Changes to a minibinder against a NusG-like domain

The target was a NusG-like N-terminal domain-containing protein from Bacteroidota.

Target sequence: MTKENTWKVVYIASRQEKKVALQLQREEIDHFLPLYKKLSQWSDRKKWVDTPLFNGYLFVRPTDLQRDKILELNGVVAYVRYNKDDAQVQDKEIEIIKTVLSSGYSLETISKPDDFEVGEQVLVTEGPLKGQKVDIIRQNNEKHFLVSFDTLGQSIKIELPYQIFKKRN

Starting minibinder: QSREEYEINRKKALKATDELIKEFSKGKSSESKQILKLFKALKKALEEEDTEETRLAFNVLPQFDDFPNKGPKAQKLEDLIKKVLQ

Predicted complex (target, then binder):
Amino acid sequence: MTKENTWKVVYIASRQEKKVALQLQREEIDHFLPLYKKLSQWSDRKKWVDTPLFNGYLFVRPTDLQRDKILELNGVVAYVRYNKDDAQVQDKEIEIIKTVLSSGYSLETISKPDDFEVGEQVLVTEGPLKGQKVDIIRQNNEKHFLVSFDTLGQSIKIELPYQIFKKRN
Amino acid sequence: QSREEYEINRKKALKATDELIKEFSKGKSSESKQILKLFKALKKALEEEDTEETRLAFNVLPQFDDFPNKGPKAQKLEDLIKKVLQ
Repeated sequence: MTKENTWKVVYIASRQEKKVALQLQREEIDHFLPLYKKLSQWSDRKKWVDTPLFNGYLFVRPTDLQRDKILELNGVVAYVRYNKDDAQVQDKEIEIIKTVLSSGYSLETISKPDDFEVGEQVLVTEGPLKGQKVDIIRQNNEKHFLVSFDTLGQSIKIELPYQIFKKRN
Repeated sequence: QSREEYEINRKKALKATDELIKEFSKGKSSESKQILKLFKALKKALEEEDTEETRLAFNVLPQFDDFPNKGPKAQKLEDLIKKVLQ
């Protein structure tokens, strides 16, 4: 049997991402819910909380038979589509997300923020993101690095050591 | 927009969303079921004043052919949500 399944994106009801991921695991449906640890302020302390990297989205790689079954799961709202076709995510994009999450770098997602400036693109030369092109951005007078994912229209802001990417002079 | 205008538009959007929920509750197609779930998510986001969830739900609506974004009710909802998100 030829492997023909592609990564797709589903929109998930608010705060149901982890519950949907558990249902997908029980159904043995190939999926990926990217989570990162975010420091949250509680009334009595700060706590690290596993937080969906892309709020409201979950990646699935269903067979044709599984596609409609996913829509019946509690918390699954719809497939993301472009031009009436299911949005597809490349395997390399999934691997980049996994690499960013396992890198140990501080990160957060952003979608079209109004208060930053995009600078030059640089190539990471060392570490887990070696070979990845990233954009330098400035926000609140601090430099940050951005990896963009066209399919979602979202980006990941990450904190990289400055010395691990190629300078342009 | 003033806080007073925001509250008026949010309450109108909730009412418009409820009307569309009733309309799509009668549908049996996979698309109608998806649209219904999306309107319910939009309603909850509006009730909770969750701007980001309101935006997410609103951005997904245009992908559906059955969404009446070309009809009067859909156009009204679209206009109200745009005001709420200002």

All structures and binding effects described here were predicted by computation, and none was measured experimentally.

The first mutant combined L56I and F64Y. Binder L56, in helix 3, lay against target Y11 and N55, while F64, in the following loop, rested on target A78. Predicted affinity was higher, and the pair was carried forward as the current lead. I56 kept the leucine's contacts, whereas Y64 packed on target R81 and hydrogen-bonded to the backbone of Y79. The added hydroxyl may have helped, although neither change was tested alone.

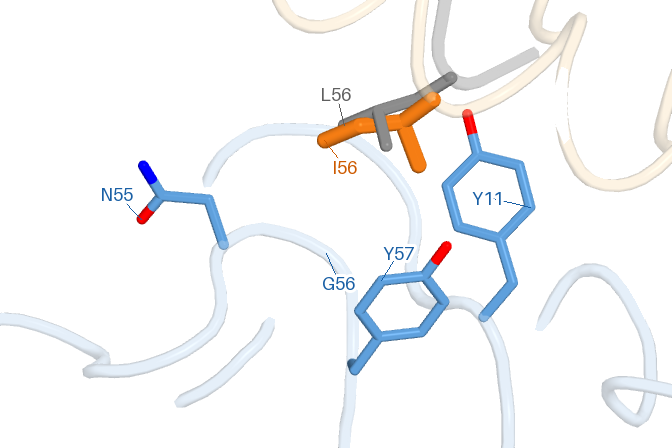
L56I near target Y11, N55 and Y57, with the old side chain gray, the new one orange and target residues blue. Here and below, any dashes link polar atoms that lie close in one sampled model; the discussion ignores those that don't recur across predictions.

K37Q changed a helix 2 lysine that hydrogen-bonded to the backbone of target L71 and V76 and packed on V77. Predicted binding was much weaker. The glutamine only grazed V77 and made neither bond, although binder I56 gained contact with target Y57. Backbone carbonyls are good partners for a long, positively charged side chain, and glutamine probably lacked the reach and the charge.

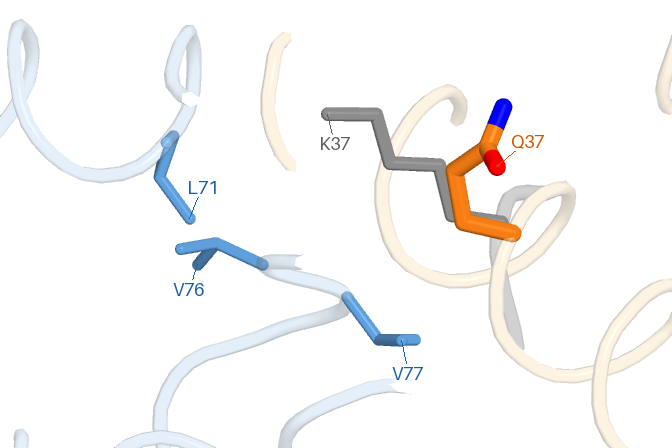
K37Q beside target L71, V76 and V77.

Next came E31W with Q63T. Binder E31 had only brushed target R81, while Q63 lay against that arginine and bonded to its backbone. The predicted effect was strongly negative, and the binder could not be placed reliably. Threonine may have been too short to replace the glutamine, but the tryptophan could also have been responsible.

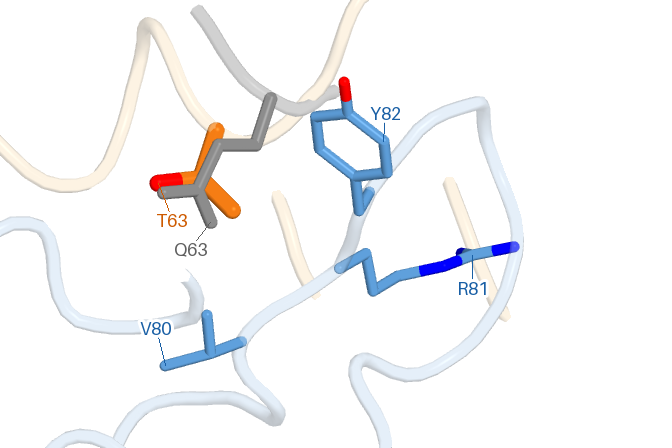
Q63T with target V80, R81 and Y82.

E53K and I56R altered helix 3, where E53 touched target S14 and I56 touched Y11 and N55. The pair was predicted to weaken binding greatly, leaving no trustworthy complex. Positive charge plausibly suited neither the aromatic face of target Y11 nor the neighborhood of R15.

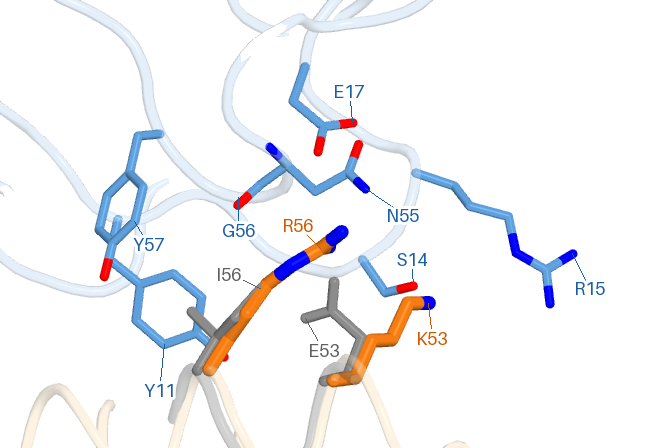
I56R and E53K overlaid on the current lead's pose, near target Y11, S14, R15 and N55.

Another mutant carried E52P, E53H, I56W and Q63L, all in helix 3. The original residues met target N55, S14, Y11 and R81, with E52 hydrogen-bonded to N55. Predicted affinity was far lower, and the binding mode was uncertain. Proline can disrupt a helix and leucine has no polar tip, but no single cause could be assigned.

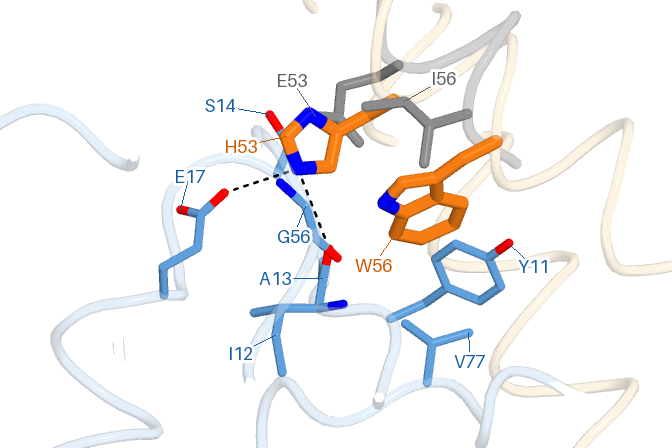
E53H and I56W near target Y11, S14 and G56.

F39L and P68Y, at positions with no persistent target contact, were combined with I56L and Y64F, which restored the starting residues near target Y11 and Y79. The set was predicted to be highly deleterious. L56 still packed on target Y11 and N55 and also reached Y57, but F64 returned to A78 without the bond to Y79. Binder Q34 also lost its bond to that backbone, while Q63 gained one. This fitted a role for the tyrosine hydroxyl, though F39L and P68Y might have disturbed the binder's own fold.

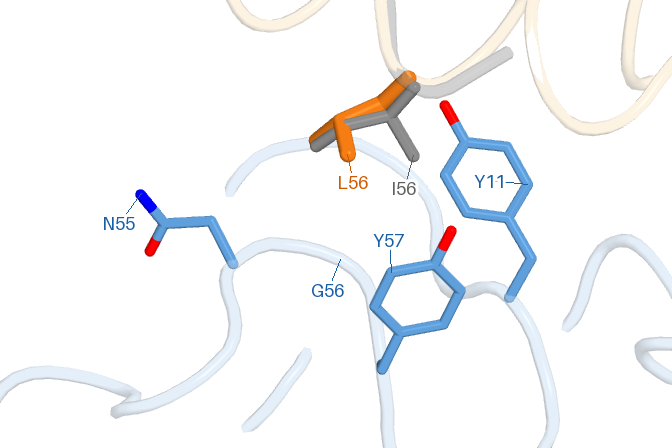
I56L beside target Y11, N55 and Y57.

Q34I, I56Y, V60Y and Y64L came together. Binder Q34 packed on target L71 and A78 and, like Y64, bonded to the Y79 backbone; I56 and V60 lay on Y11. Predicted binding was much weaker, with no dependable arrangement of the chains. The mutant removed the polar groups facing Y79, and its new rings may have crowded Y11.

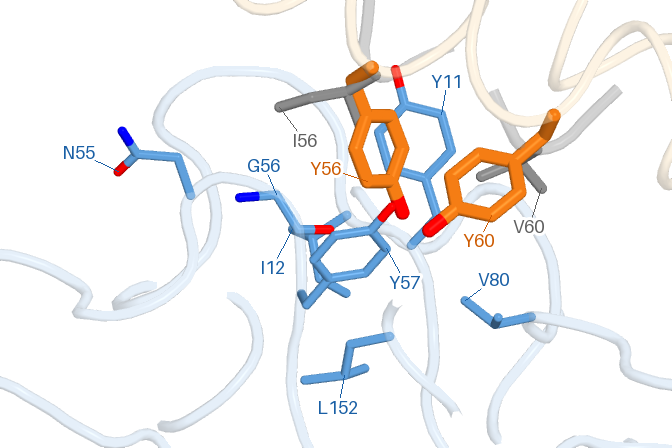
I56Y and V60Y superimposed on the current lead's pose, around target Y11, N55, Y57 and V80.

In the next mutant, Q34L and E52R replaced the hydrogen-bond partners of target Y79 and N55, while A41Y and A57W replaced alanines touching target V77 and Y11. The predicted effect was sharply negative, and no convincing complex emerged. The alanines probably marked places where the helices approached the target too closely for large rings.

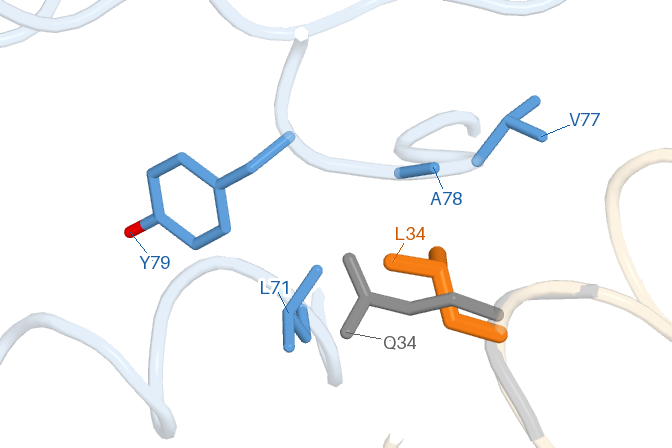
Q34L laid onto the current lead's pose, near target L71, A78 and Y79.

A41L, D50T, E53R and Q63F followed. Binder A41 had touched target V77, E53 and marginally D50 had touched S14, and Q63 had bonded to the R81 backbone. Predicted affinity was much lower, and the binder's position was unresolved. Crowding at 41, positive charge near target R15 and the lost bond at 63 were all possible causes.

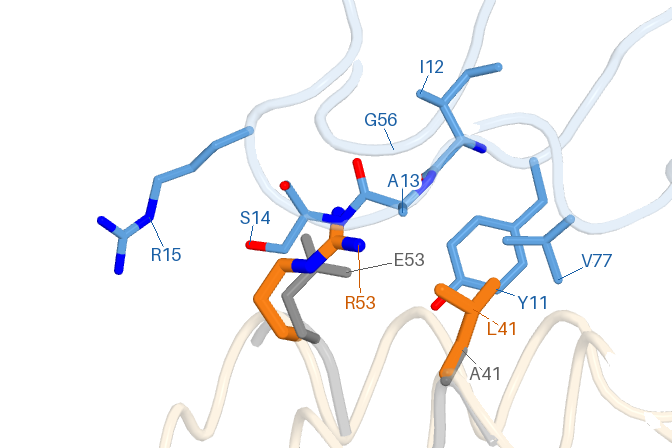
E53R and A41L overlaid on the current lead's pose, with target Y11, S14, R15 and V77.

E53D and Q63L changed the residues lying against target S14 and R81. They were predicted to weaken binding severely, and no reliable pose was obtained. Aspartate kept the charge but shortened the side chain, while leucine gave up side-chain hydrogen bonding; either might have mattered.

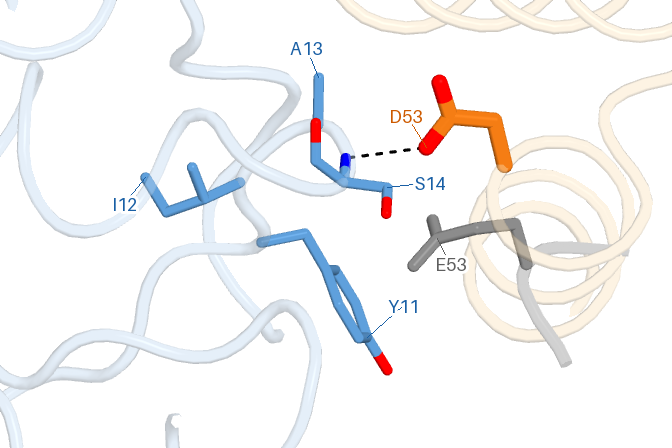
E53D beside target Y11, A13 and S14.

Q34V, D50W, V60Y and Q63Y altered the binder residues facing target A78, S14, Y11 and R81, respectively. This combination was predicted to be very deleterious and gave no credible complex. Valine could not reproduce the Q34 bond to target Y79, and the aromatics may have been too bulky.

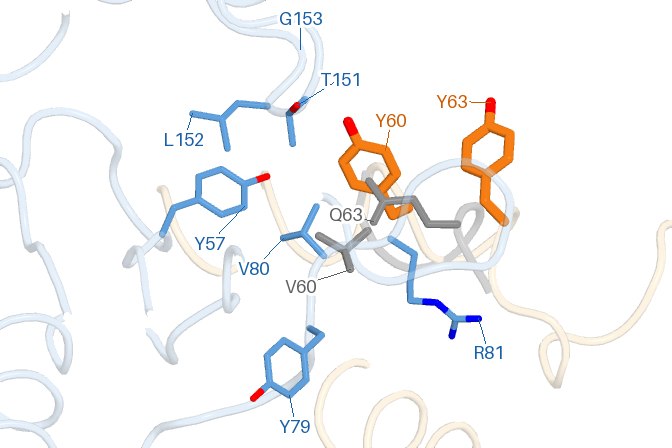
V60Y and Q63Y superimposed on the current lead's pose, near target Y57, V80, R81 and L152.

E53Q alone replaced the glutamate resting on target S14. Predicted binding was stronger, and this mutant became the current lead. Q53 kept the S14 contact and hydrogen-bonded to target Y11, while binder I56 gained packing on Y57. An amide can donate as well as accept hydrogen bonds, and offering that at the same length as glutamate probably explained the gain.

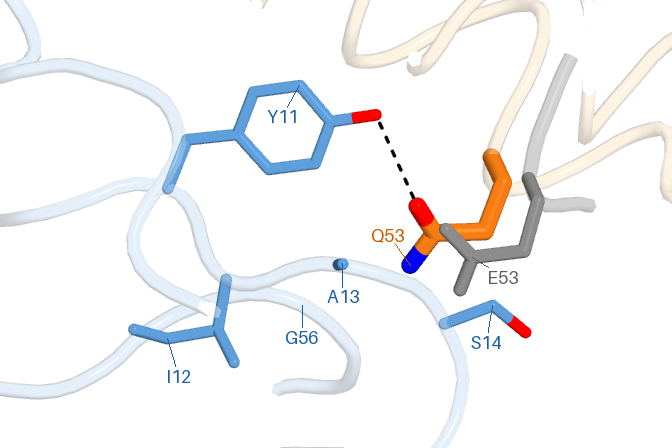
E53Q beside target Y11, A13 and S14.

K37P was paired with I56V. The lysine had bonded to the backbone of target L71 and V76, and the isoleucine had packed on Y11 and Y57. The predicted effect was strongly negative, with no well-defined binding mode. Proline removed the lysine's charge and probably distorted helix 2, so little could be concluded about the valine.

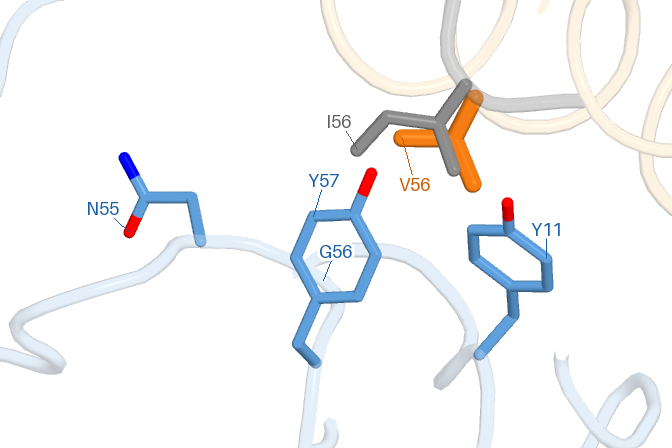
I56V with target Y11, N55 and Y57.

S30N, L38M, Q53D and Q63M were made together. Binder S30 had skimmed target L71, L38 had packed on Y11, V77 and A78, and the glutamines had bonded to Y11 and R81. Predicted affinity was far lower, and the complex could not be modelled with confidence. Losing both amides was a plausible reason, though not an isolated one.

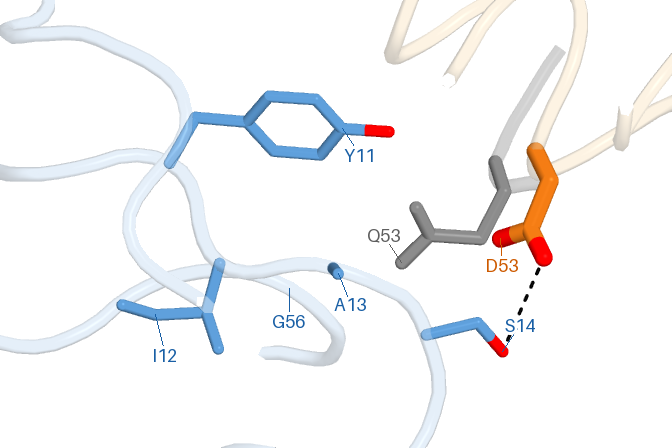
Q53D near target Y11, A13 and S14.

E31W, Q34R, K37I and D50Y each replaced a polar contact. In the current lead, E31 formed a salt bridge with target R81, Q34 and K37 bonded to the target backbone, and D50 bonded to S14. Predicted binding was much weaker, and the placement was unreliable. Stripping so much of the polar network from helix 2 probably contributed.

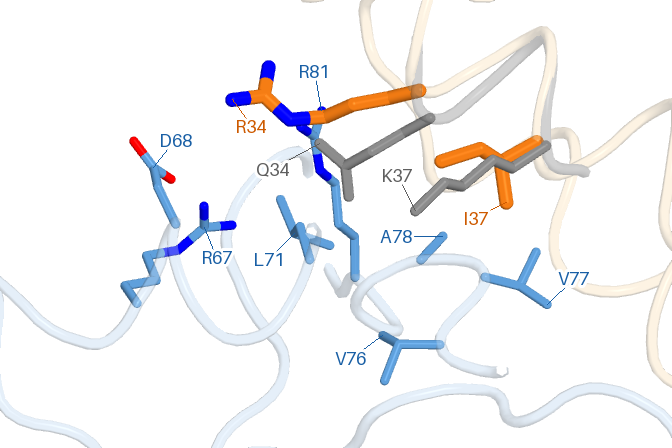
Q34R and K37I laid onto the current lead's pose, near target L71, V76, V77 and A78.

Another mutant combined K37R, L38I, Q63R and D65E. Binder K37 and L38 lay around target V77, Q63 bonded to the R81 backbone, and D65 formed a salt bridge with K84. The set was predicted to strengthen binding and became the current lead. R37 now bonded to the backbone of target V77, I38 packed on Y11 and A78, and E65 touched K84 without the salt bridge. R63 lay along target V80 and R81 and reached the backbone of T151.

Elsewhere, target Y57 gained a hydrogen bond from binder N59 and packing from V60, while the binder lost its A41 contact with V77, its E48 salt bridge with R15 and its Q53 bond to Y11. The arginines' reach toward backbone carbonyls may have outweighed these losses, but no change could be credited individually.

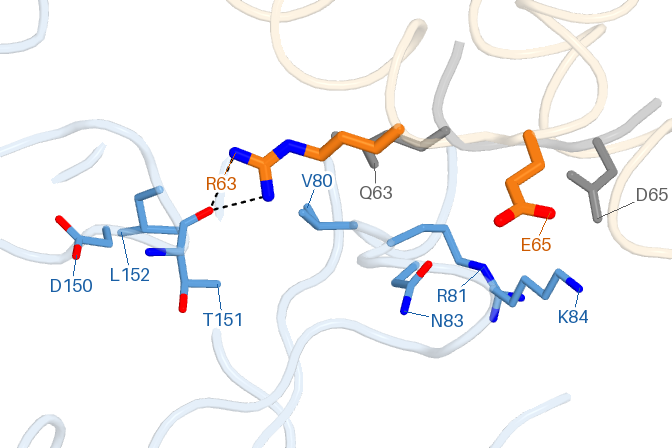
Q63R and D65E with target V80, R81, K84 and T151.

S32E and N69K changed residues in helices 2 and 4 that had no lasting contact with the target. The pair was predicted to be essentially neutral and was not kept. Neither new side chain engaged the target, which probably explained why the added charges mattered so little.

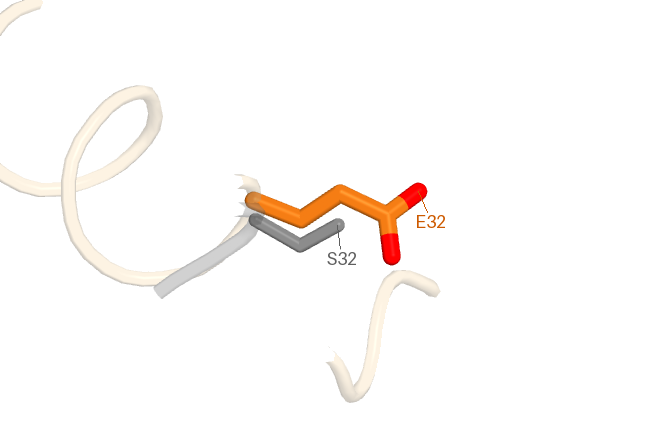
S32E, with no target residue close enough to be drawn.

E31L and V60F replaced the salt-bridge partner of target R81 and the valine packed on Y11 and Y57. The predicted effect was strongly negative. L31 scarcely touched R81, while F60 kept the valine's contacts and added target V80. Binder R37 gained a bond to the L71 backbone, but N59 lost its bond to Y57. The extra packing apparently did not repay the lost polar contacts.

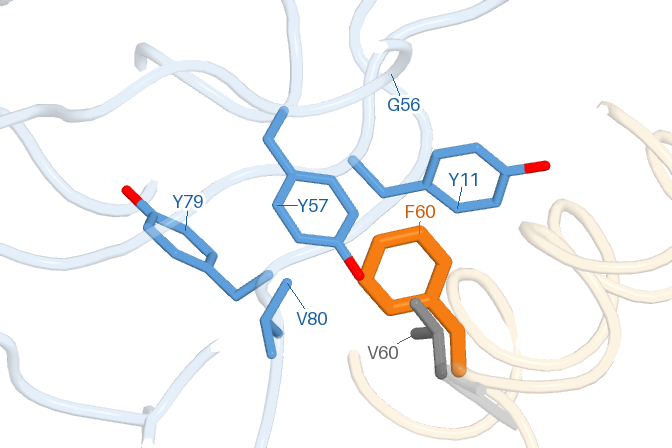
V60F among target Y11, Y57 and V80.

The best design overall carried K37R, L38I, E53Q, L56I, Q63R, Y at position 64 from F64Y, and D65E. Its interface was modelled with confidence, and its predicted affinity was far higher than that of the starting binder.

Final sequence: QSREEYEINRKKALKATDELIKEFSKGKSSESKQILRIFKALKKALEEEDTEQTRIAFNVLPRYEDFPNKGPKAQKLEDLIKKVLQ

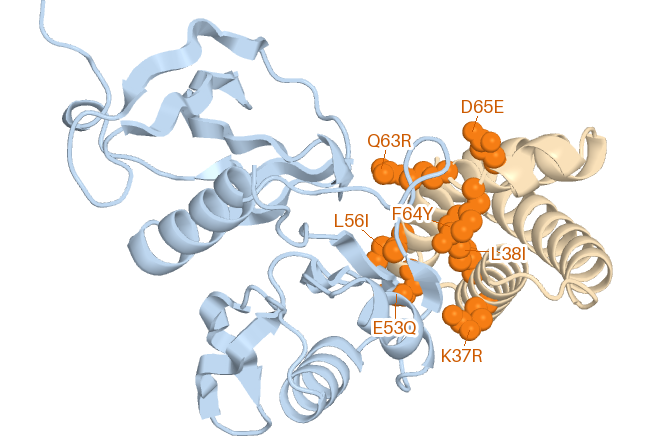
The whole final complex, with the target pale blue, the binder pale orange and the side chains that differ from the start as orange spheres.

The predictions favored compact aliphatic side chains around target Y11 and Y57, supplied by binder I38, A41, I56, A57 and V60. Around these they favored polar groups that reached the target backbone: Q34 and Y64 for Y79, a long cation at 37 near V77, and arginine at 63 for T151. Binder E31 paired with target R81, E52 with N55 and N59 with Y57, while glutamine was preferred to glutamate at 53, beside target S14.

The predictions argued against large aromatics at 41, 56, 57 and 60, prolines in the contacting helices, aspartate or positive charge at 53, and hydrophobic replacements at 31, 34, 37 and 63. Only K37Q and E53Q were tested alone, so the case for a cation at 37 and glutamine at 53 was the firmest, and the other preferences were inferred from combinations.